# Side-chain swaps in a minibinder against a bacterial DAC domain

The target was a bacterial DAC domain-containing protein, and the sequence used may represent just one domain of it.

Target sequence: MAEEIAEALDRLSRASTGAIIAVEGDIGLEEFITTGVPMEAKVSADLLTTIFTPYSPLHDGAVLIRGDQIIGAGCVLPLTQFKVADKSLGTRHRAALGLSEETDATVLVVSEETSTISVASHGLLYRHLTPQQVRDLLSGAVSHLEGGERVTQPAT

Starting binder, a helical minibinder of 63 residues: SKEEELKRLKEEYRRLGRELVRVVEKLEATKDPKERERLRKEKERVLKRMQEVYEKIKKLEAQ

Backbone model:
């Protein structure tokens, strides 16, 4: 699972292809499956890169992962309710932050504009990650990432 | 009716999603370059059909 996700992130980043992938923690994500296409597929780099191809209707939505299974694609996630002033952070980053504020999901983002890989977790954004850093996090080789940023501001 | 057509289109969209998974799984298992090229074309055909169905769904929901 972690190896296939890291490979997908590497391919998507090199292709400047936007992506958002939510890895389920203890809080289930099944409520978001109905906003997209339910799937029952083993996580693979080929499937992930196919889903996020720019001419796919699934491209703009999220992939949801439970264990080693893709459970949904093209899914709509809640956007953060807080202000995000950084112009390099787009809708995918806002959705990742929103889900990470409401759940314990690890939410991975590839920016189509900067090709950078980010992780949103517990409302913090970890930026400019390598595919290997994500692999290590997801495989449990490390327990947490360093340098999480609060990129949101409370609404007035 | 609009509701019946939306239900039919959404069922078709889900069917196409399963077909996409099947085609990609076949690509992962296939080494022959000619068969891989056939499967890539099939994958693109499924994605194009999914886009067409998705656009019909959006159009009906906007009415």
């Amino acid at each position: 699972m972690a190896e296939e996700i890291a490979e997908a992130l590497d391919r998507l980043s090199r292709a400047s292809t936007g992506a958002i992938i939510a890895v389920e923690g203890d809080i289930g994500l099944e409520e978001f499956i109905t906003t997209g296409v339910p799937m029952e597929a083993k996580v693979s780099a080929d499937l992930l890169t196919t889903i996020f191809t720019p001419y796919s209707p699934l491209h703009d939505g999220a992939v949801l992962i439970r264990g080693d299974q893709i459970i949904g694609a093209g899914c709509v996630l809640p956007l953060t309710q807080f202000k995000v002033a950084d112009k390099s952070l787009g809708t995918r980053h806002r959705a990742a932050l929103g889900l990470s504020e409401e759940t314990d999901a690890t939410v991975l983002v590839v920016s189509e504009e900067t090709s950078t890989i980010s992780v949103a977790s517990h409302g913090l954004l970890y930026r400019h990650l390598t595919p290997q850093q994500v692999r290590d996090l997801l495989s449990g080789a490390v327990s947490h990432l360093e340098g999480g940023e609060r990129v949101t501001q409370p609404a007035t | 009716s609009k509701e019946e057509e939306l239900k039919r289109l959404k069922e078709e969209y889900r069917r196409l999603g399963r077909e996409l998974v099947r085609v990609v799984e076949k690509l992962e298992a296939t080494k022959d370059p000619k068969e891989r090229e056939r499967l890539r074309k099939e994958k693109e055909r499924v994605l194009k059909r999914m886009q067409e169905v998705y656009e019909k769904i959006k159009k009906l929901e906007a009415q």

The site on the target combined strand residues (Val37, Pro38, Met39 and Ala41), a helical stretch (Asp46, Leu47 and Thr50) and loop residues (Ser44, Thr53, and Tyr55 through Leu58). The binder's first helix lay mainly across the strand and helical parts, while its second ran along the loop around target Pro57.

Nothing here was measured at the bench, and all structures and binding effects were computed predictions. Each design was compared with the reference, meaning the best design up to that point.

## Lys43Leu

Lys43, in the binder's second helix, rested against target Thr50. Swapping it for leucine left predicted binding about the same, and the starting design remained the reference. Leucine still touched Thr50, although binder Leu20 lost its own contact with that residue. The lysine's charge therefore seemed dispensable.

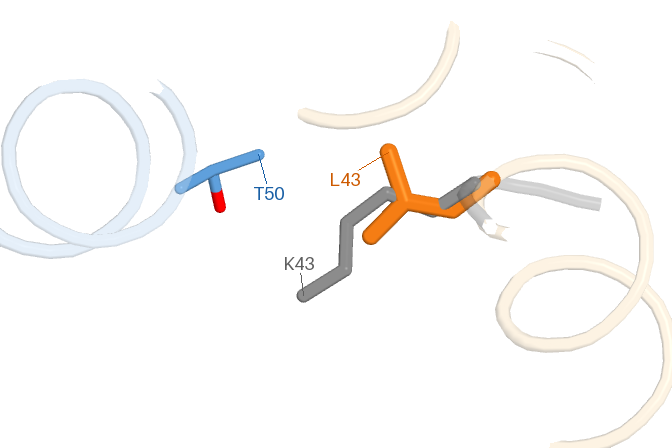
Lys43Leu beside target Thr50, with the old side chain in gray, the new one in orange and the target in blue. Dashes in these pictures mark polar contacts in a single prediction; the text follows the consensus of the predictions, so the two can differ.

## Gln51Arg

Further along that helix, binder Gln51 lay against target Pro57. The arginine design ranked about level with the reference and was not kept. Arginine preserved the proline contact and added hydrogen bonds to the backbone of target Tyr55 and Ser56. The cost of ordering and desolvating a long, charged side chain may have offset them.

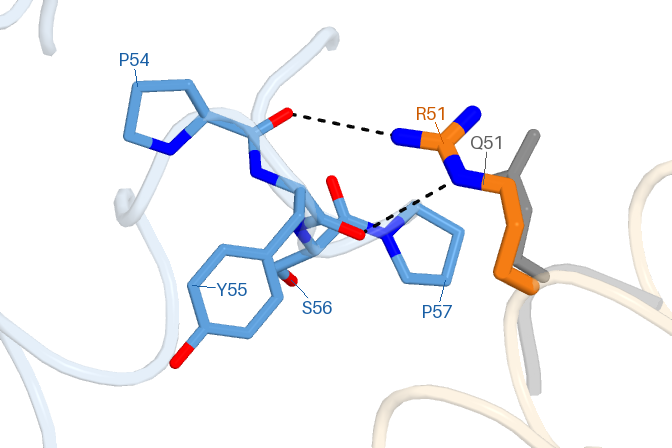
Gln51Arg with target Pro54, Tyr55, Ser56 and Pro57.

## Tyr13Leu

Tyr13, in the binder's first helix, spanned target Val37 and Pro57. Leucine here was predicted to weaken binding, so tyrosine stayed. The shorter side chain reached Val37 but no longer Pro57, suggesting that the ring's value lay in bridging the strand and the loop.

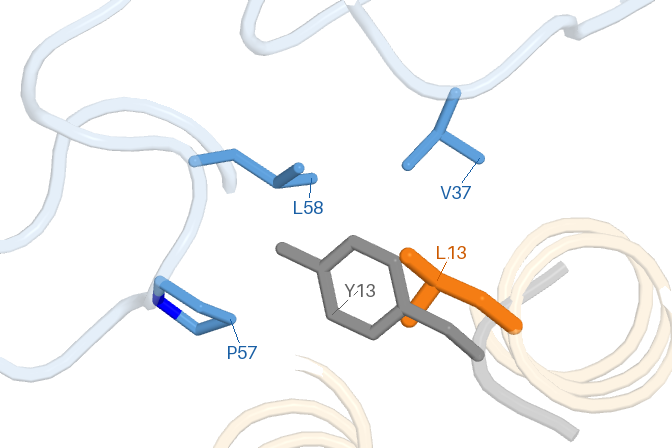
Tyr13Leu with target Val37, Pro57 and Leu58.

## Leu47Ala

The binder's own Leu47, in its second helix, nestled against target Tyr55 and Ser56. With alanine in its place, the design ranked far worse and was discarded. No reliable bound arrangement emerged, so the explanation was only an inference: a methyl group probably could not fill the space that leucine occupied beside the loop.

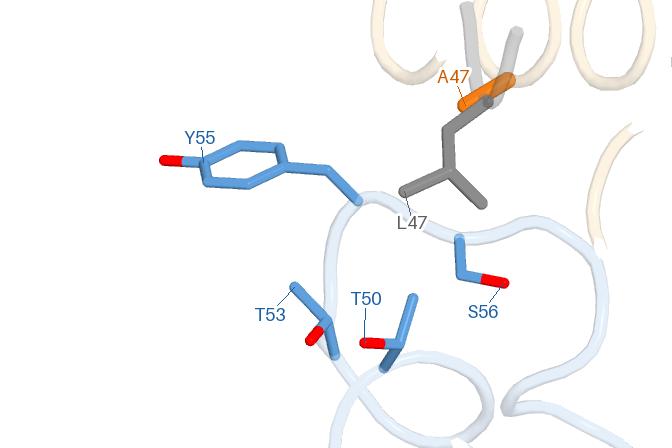
Binder Leu47Ala with target Thr50, Thr53, Tyr55 and Ser56.

## Leu47Met

The same binder leucine, in contact with target Tyr55 and Ser56, was next swapped for methionine. Predicted binding was far weaker, and the reference stood. Methionine kept both neighbors and also reached target Thr50, so the contacts did not explain the loss. Its flexible, unbranched chain may have matched the surface less well.

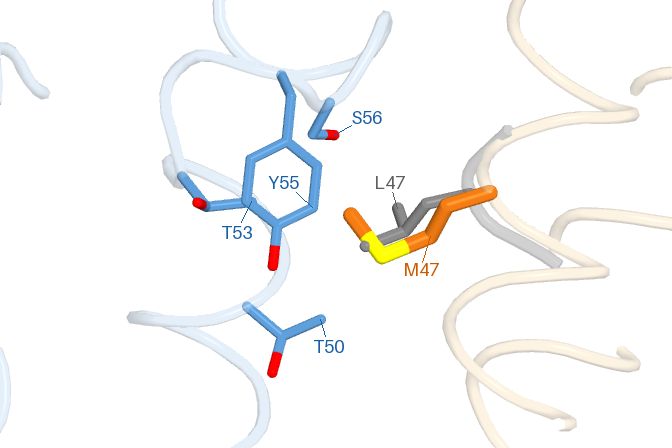
Binder Leu47Met near target Thr50, Thr53, Tyr55 and Ser56.

## Leu20Asn

Binder Leu20 leaned on target Thr50 from the first helix. A swap to asparagine was predicted to weaken binding greatly and was dropped. The binder could not be placed on the target with confidence. A polar amide probably suited this largely nonpolar setting poorly, since it would shed water without an assured hydrogen-bond partner.

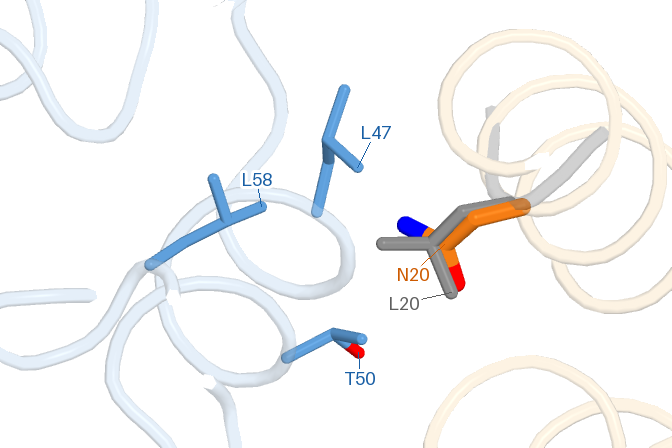
Leu20Asn laid onto the reference pose, with target Leu47, Thr50 and Leu58.

## Leu20Arg

Arginine then replaced binder Leu20 at its contact with target Thr50. This design also ranked far worse, leaving leucine in place. Its position on the target was uncertain. Burying a charge is costly, and the asparagine and arginine results together pointed to a need for a hydrophobic side chain here.

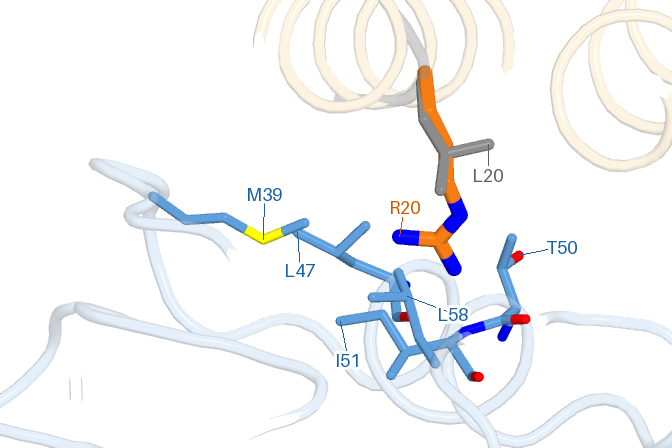
Leu20Arg laid onto the reference pose, with target Met39, Leu47, Thr50, Ile51 and Leu58.

## Met50Glu

In the binder's second helix, Met50 sat against target Pro57 and Leu58. Glutamate made predicted binding much weaker and was not retained. There was no trustworthy model of the complex to inspect, but these nonpolar target side chains would probably have offered a carboxylate little in exchange for its water.

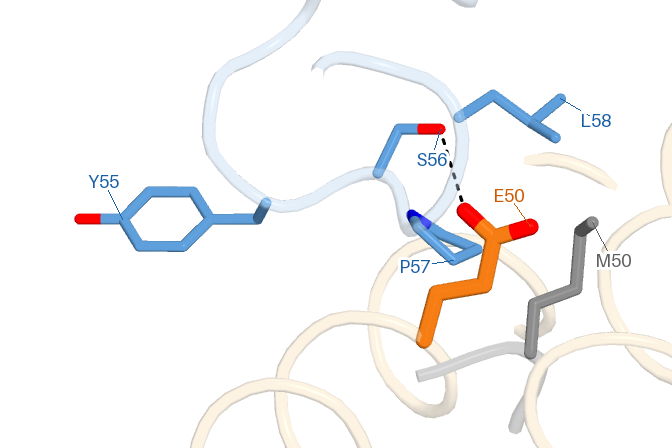
Met50Glu with target Tyr55, Ser56, Pro57 and Leu58.

## Leu47Phe

Phenylalanine was tried in place of binder Leu47, which bordered target Tyr55 and Ser56. The design ranked far worse and was set aside. It gave no well-defined binding mode, perhaps because the rigid ring was too bulky. Alongside alanine and methionine, this implied that leucine's shape mattered beyond its hydrophobicity.

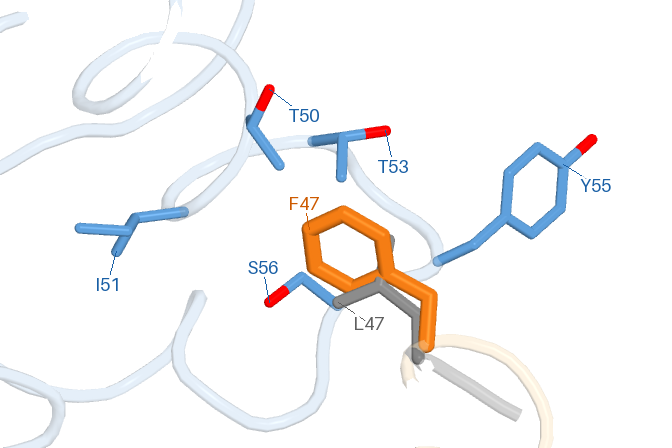
Binder Leu47Phe with target Thr50, Ile51, Thr53, Tyr55 and Ser56.

## Lys43Ser

Binder Lys43, still resting on target Thr50, was shortened to serine. Predicted binding weakened sharply, so lysine remained. The modelled placement was too uncertain to assign contacts. Because leucine had been tolerated, the likely requirement was a stretch of hydrocarbon long enough to cover Thr50, which lysine's stem supplied and serine lacked.

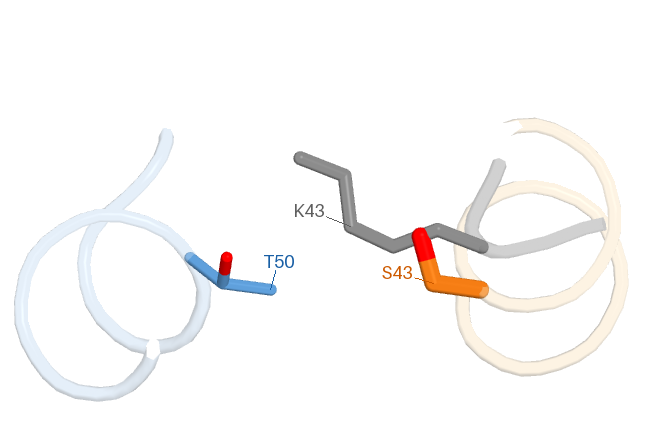
Lys43Ser beside target Thr50.

## Glu44Tyr

Glu44, in the binder's second helix, lay against target Tyr55 and hydrogen-bonded to it. With tyrosine in its place, the design ranked better and became the new reference, carrying Tyr44 forward.

The new ring made no consistent contact with the target in this model, so the contacts left the gain unexplained. Removing a negative charge near an acidic target might have helped, but that was conjecture.

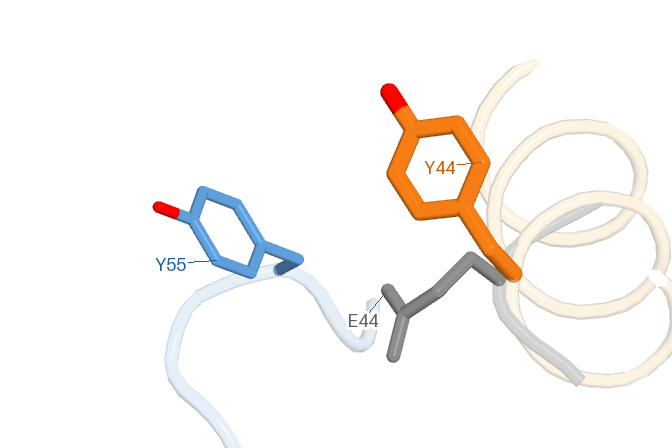
Glu44Tyr beside target Tyr55.

## Leu47Phe with Tyr44 in place

In the new reference, binder Leu47 touched target Ser56, and it was again swapped for phenylalanine. Once more the swap was predicted to weaken binding severely, and leucine was kept. As before, no dependable complex emerged. The change at binder position 44 had apparently made no room for a ring here.

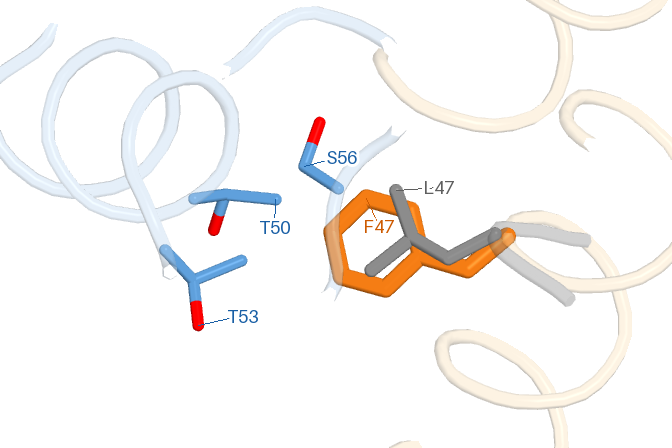
Binder Leu47Phe near target Thr50, Thr53 and Ser56.

## Glu28Gln

Glu28, in the binder's first helix, hydrogen-bonded to target Ser44 and pressed against the similarly charged target Asp46. Glutamine left the ranking essentially unchanged and was not adopted. The amide kept both interactions while removing the like-charge pairing. That repulsion was therefore probably mild, or its relief was balanced by a poorer hydrogen bond.

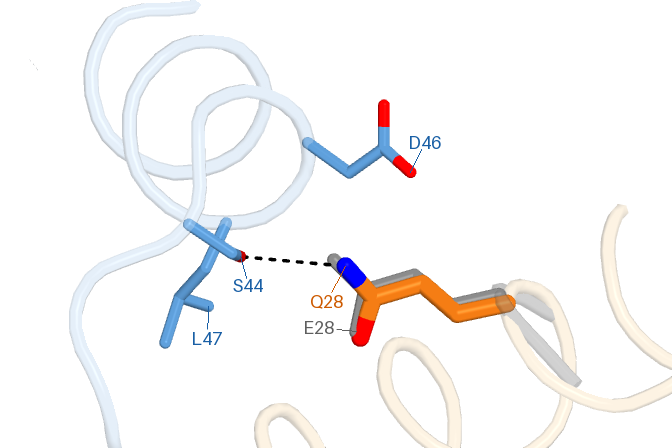
Glu28Gln with target Ser44, Asp46 and Leu47.

## Val24Ile

Binder Val24 fitted against the target helix at Asp46, Leu47 and Thr50. Predicted binding was weaker with isoleucine, so valine stayed. Isoleucine touched the same residues, and the contacts alone gave no reason for the drop. Its extra carbon may have crowded a space that valine already filled.

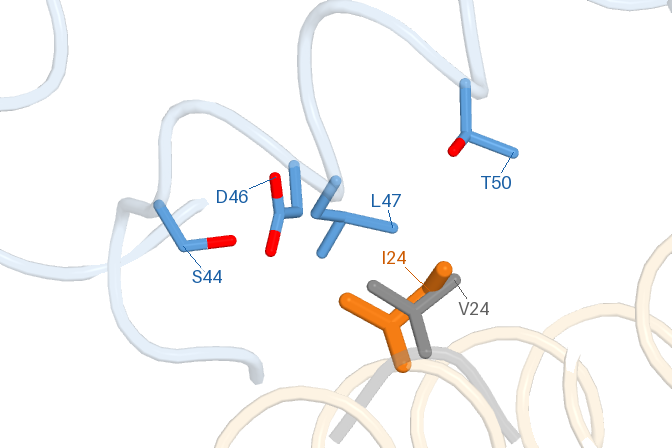
Val24Ile with target Ser44, Asp46, Leu47 and Thr50.

## Gly17Tyr

Gly17, in the binder's first helix, only grazed target Val37 and Met39. The tyrosine design ranked far worse and was rejected. It could not be positioned convincingly on the target. With the binder's backbone passing so near the surface, there was probably too little room for an aromatic ring.

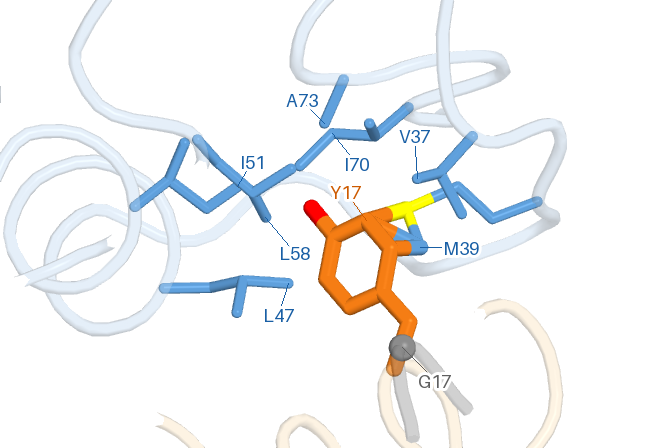
Gly17Tyr with target Val37, Met39, Leu47, Ile51, Leu58, Ile70 and Ala73.

## Gly17Ala

The same binder glycine, with its glancing approach to target Val37 and Met39, was swapped for alanine. This was predicted to strengthen binding, and the design became the reference. Ala17 settled against Val37, and binder Arg14 gained a contact with that valine too.

The methyl group probably filled a small gap that could not hold tyrosine. Alanine's greater helix propensity compared with glycine may also have steadied the first helix.

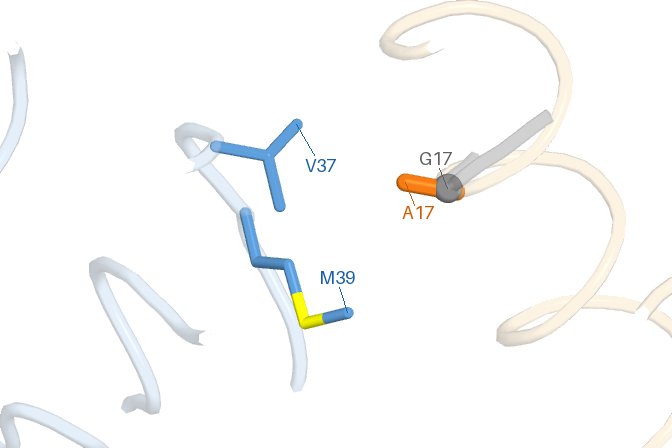
Gly17Ala with target Val37 and Met39.

## The design with Gly17Ala and Glu44Tyr

The best design overall carried Gly17Ala and Glu44Tyr. It ranked far better than the starting binder, and its interface was predicted with confidence.

Final sequence: SKEEELKRLKEEYRRLARELVRVVEKLEATKDPKERERLRKEKYRVLKRMQEVYEKIKKLEAQ

In this model, binder Tyr44 did lie against target Tyr55, although the earlier absence of a steady contact made this a doubtful explanation for its benefit. Binder Leu47 touched both Tyr55 and Ser56 of the target, binder Tyr13 also reached target Leu58, and binder Lys43 hydrogen-bonded to target Thr50.

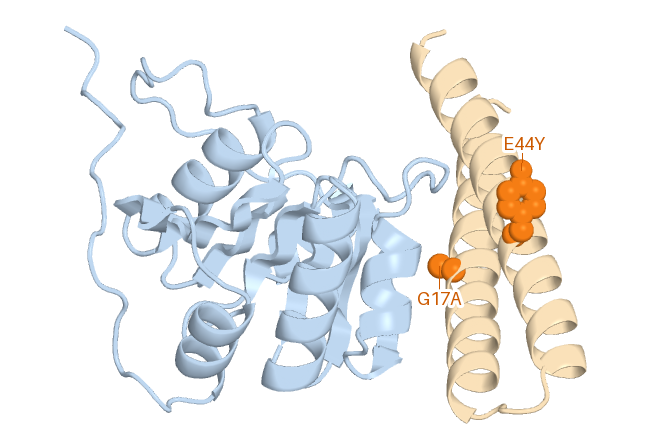
The whole final complex, with the target in pale blue, the binder in pale orange and the side chains changed by Gly17Ala and Glu44Tyr as orange spheres.

## What the predictions favored against this target

The predictions favored a closely fitted, largely nonpolar binding face. On the binder's first helix, that meant tyrosine at 13 to bridge target Val37 and Pro57, a small alanine at 17, a hydrophobic leucine at 20 and a compact valine at 24. On the second helix, it meant leucine at 47 and methionine at 50 against the target loop, with lysine or leucine at 43 to cover target Thr50. Tyrosine was preferred to glutamate at binder position 44, for uncertain reasons. Binder Arg14, Val21 and Tyr54 also lined the interface but were never varied.

The swaps to avoid were those that put polar or charged groups at binder positions 20 or 50, cut back the side chains at 13 or 43, placed a ring at 17, enlarged 24 or replaced Leu47. Adding hydrogen bonds at 51 or relieving the like-charge pairing at 28 brought no clear predicted gain. Across most of this face, the models favored matching each side chain's size and shape to the space the target offered.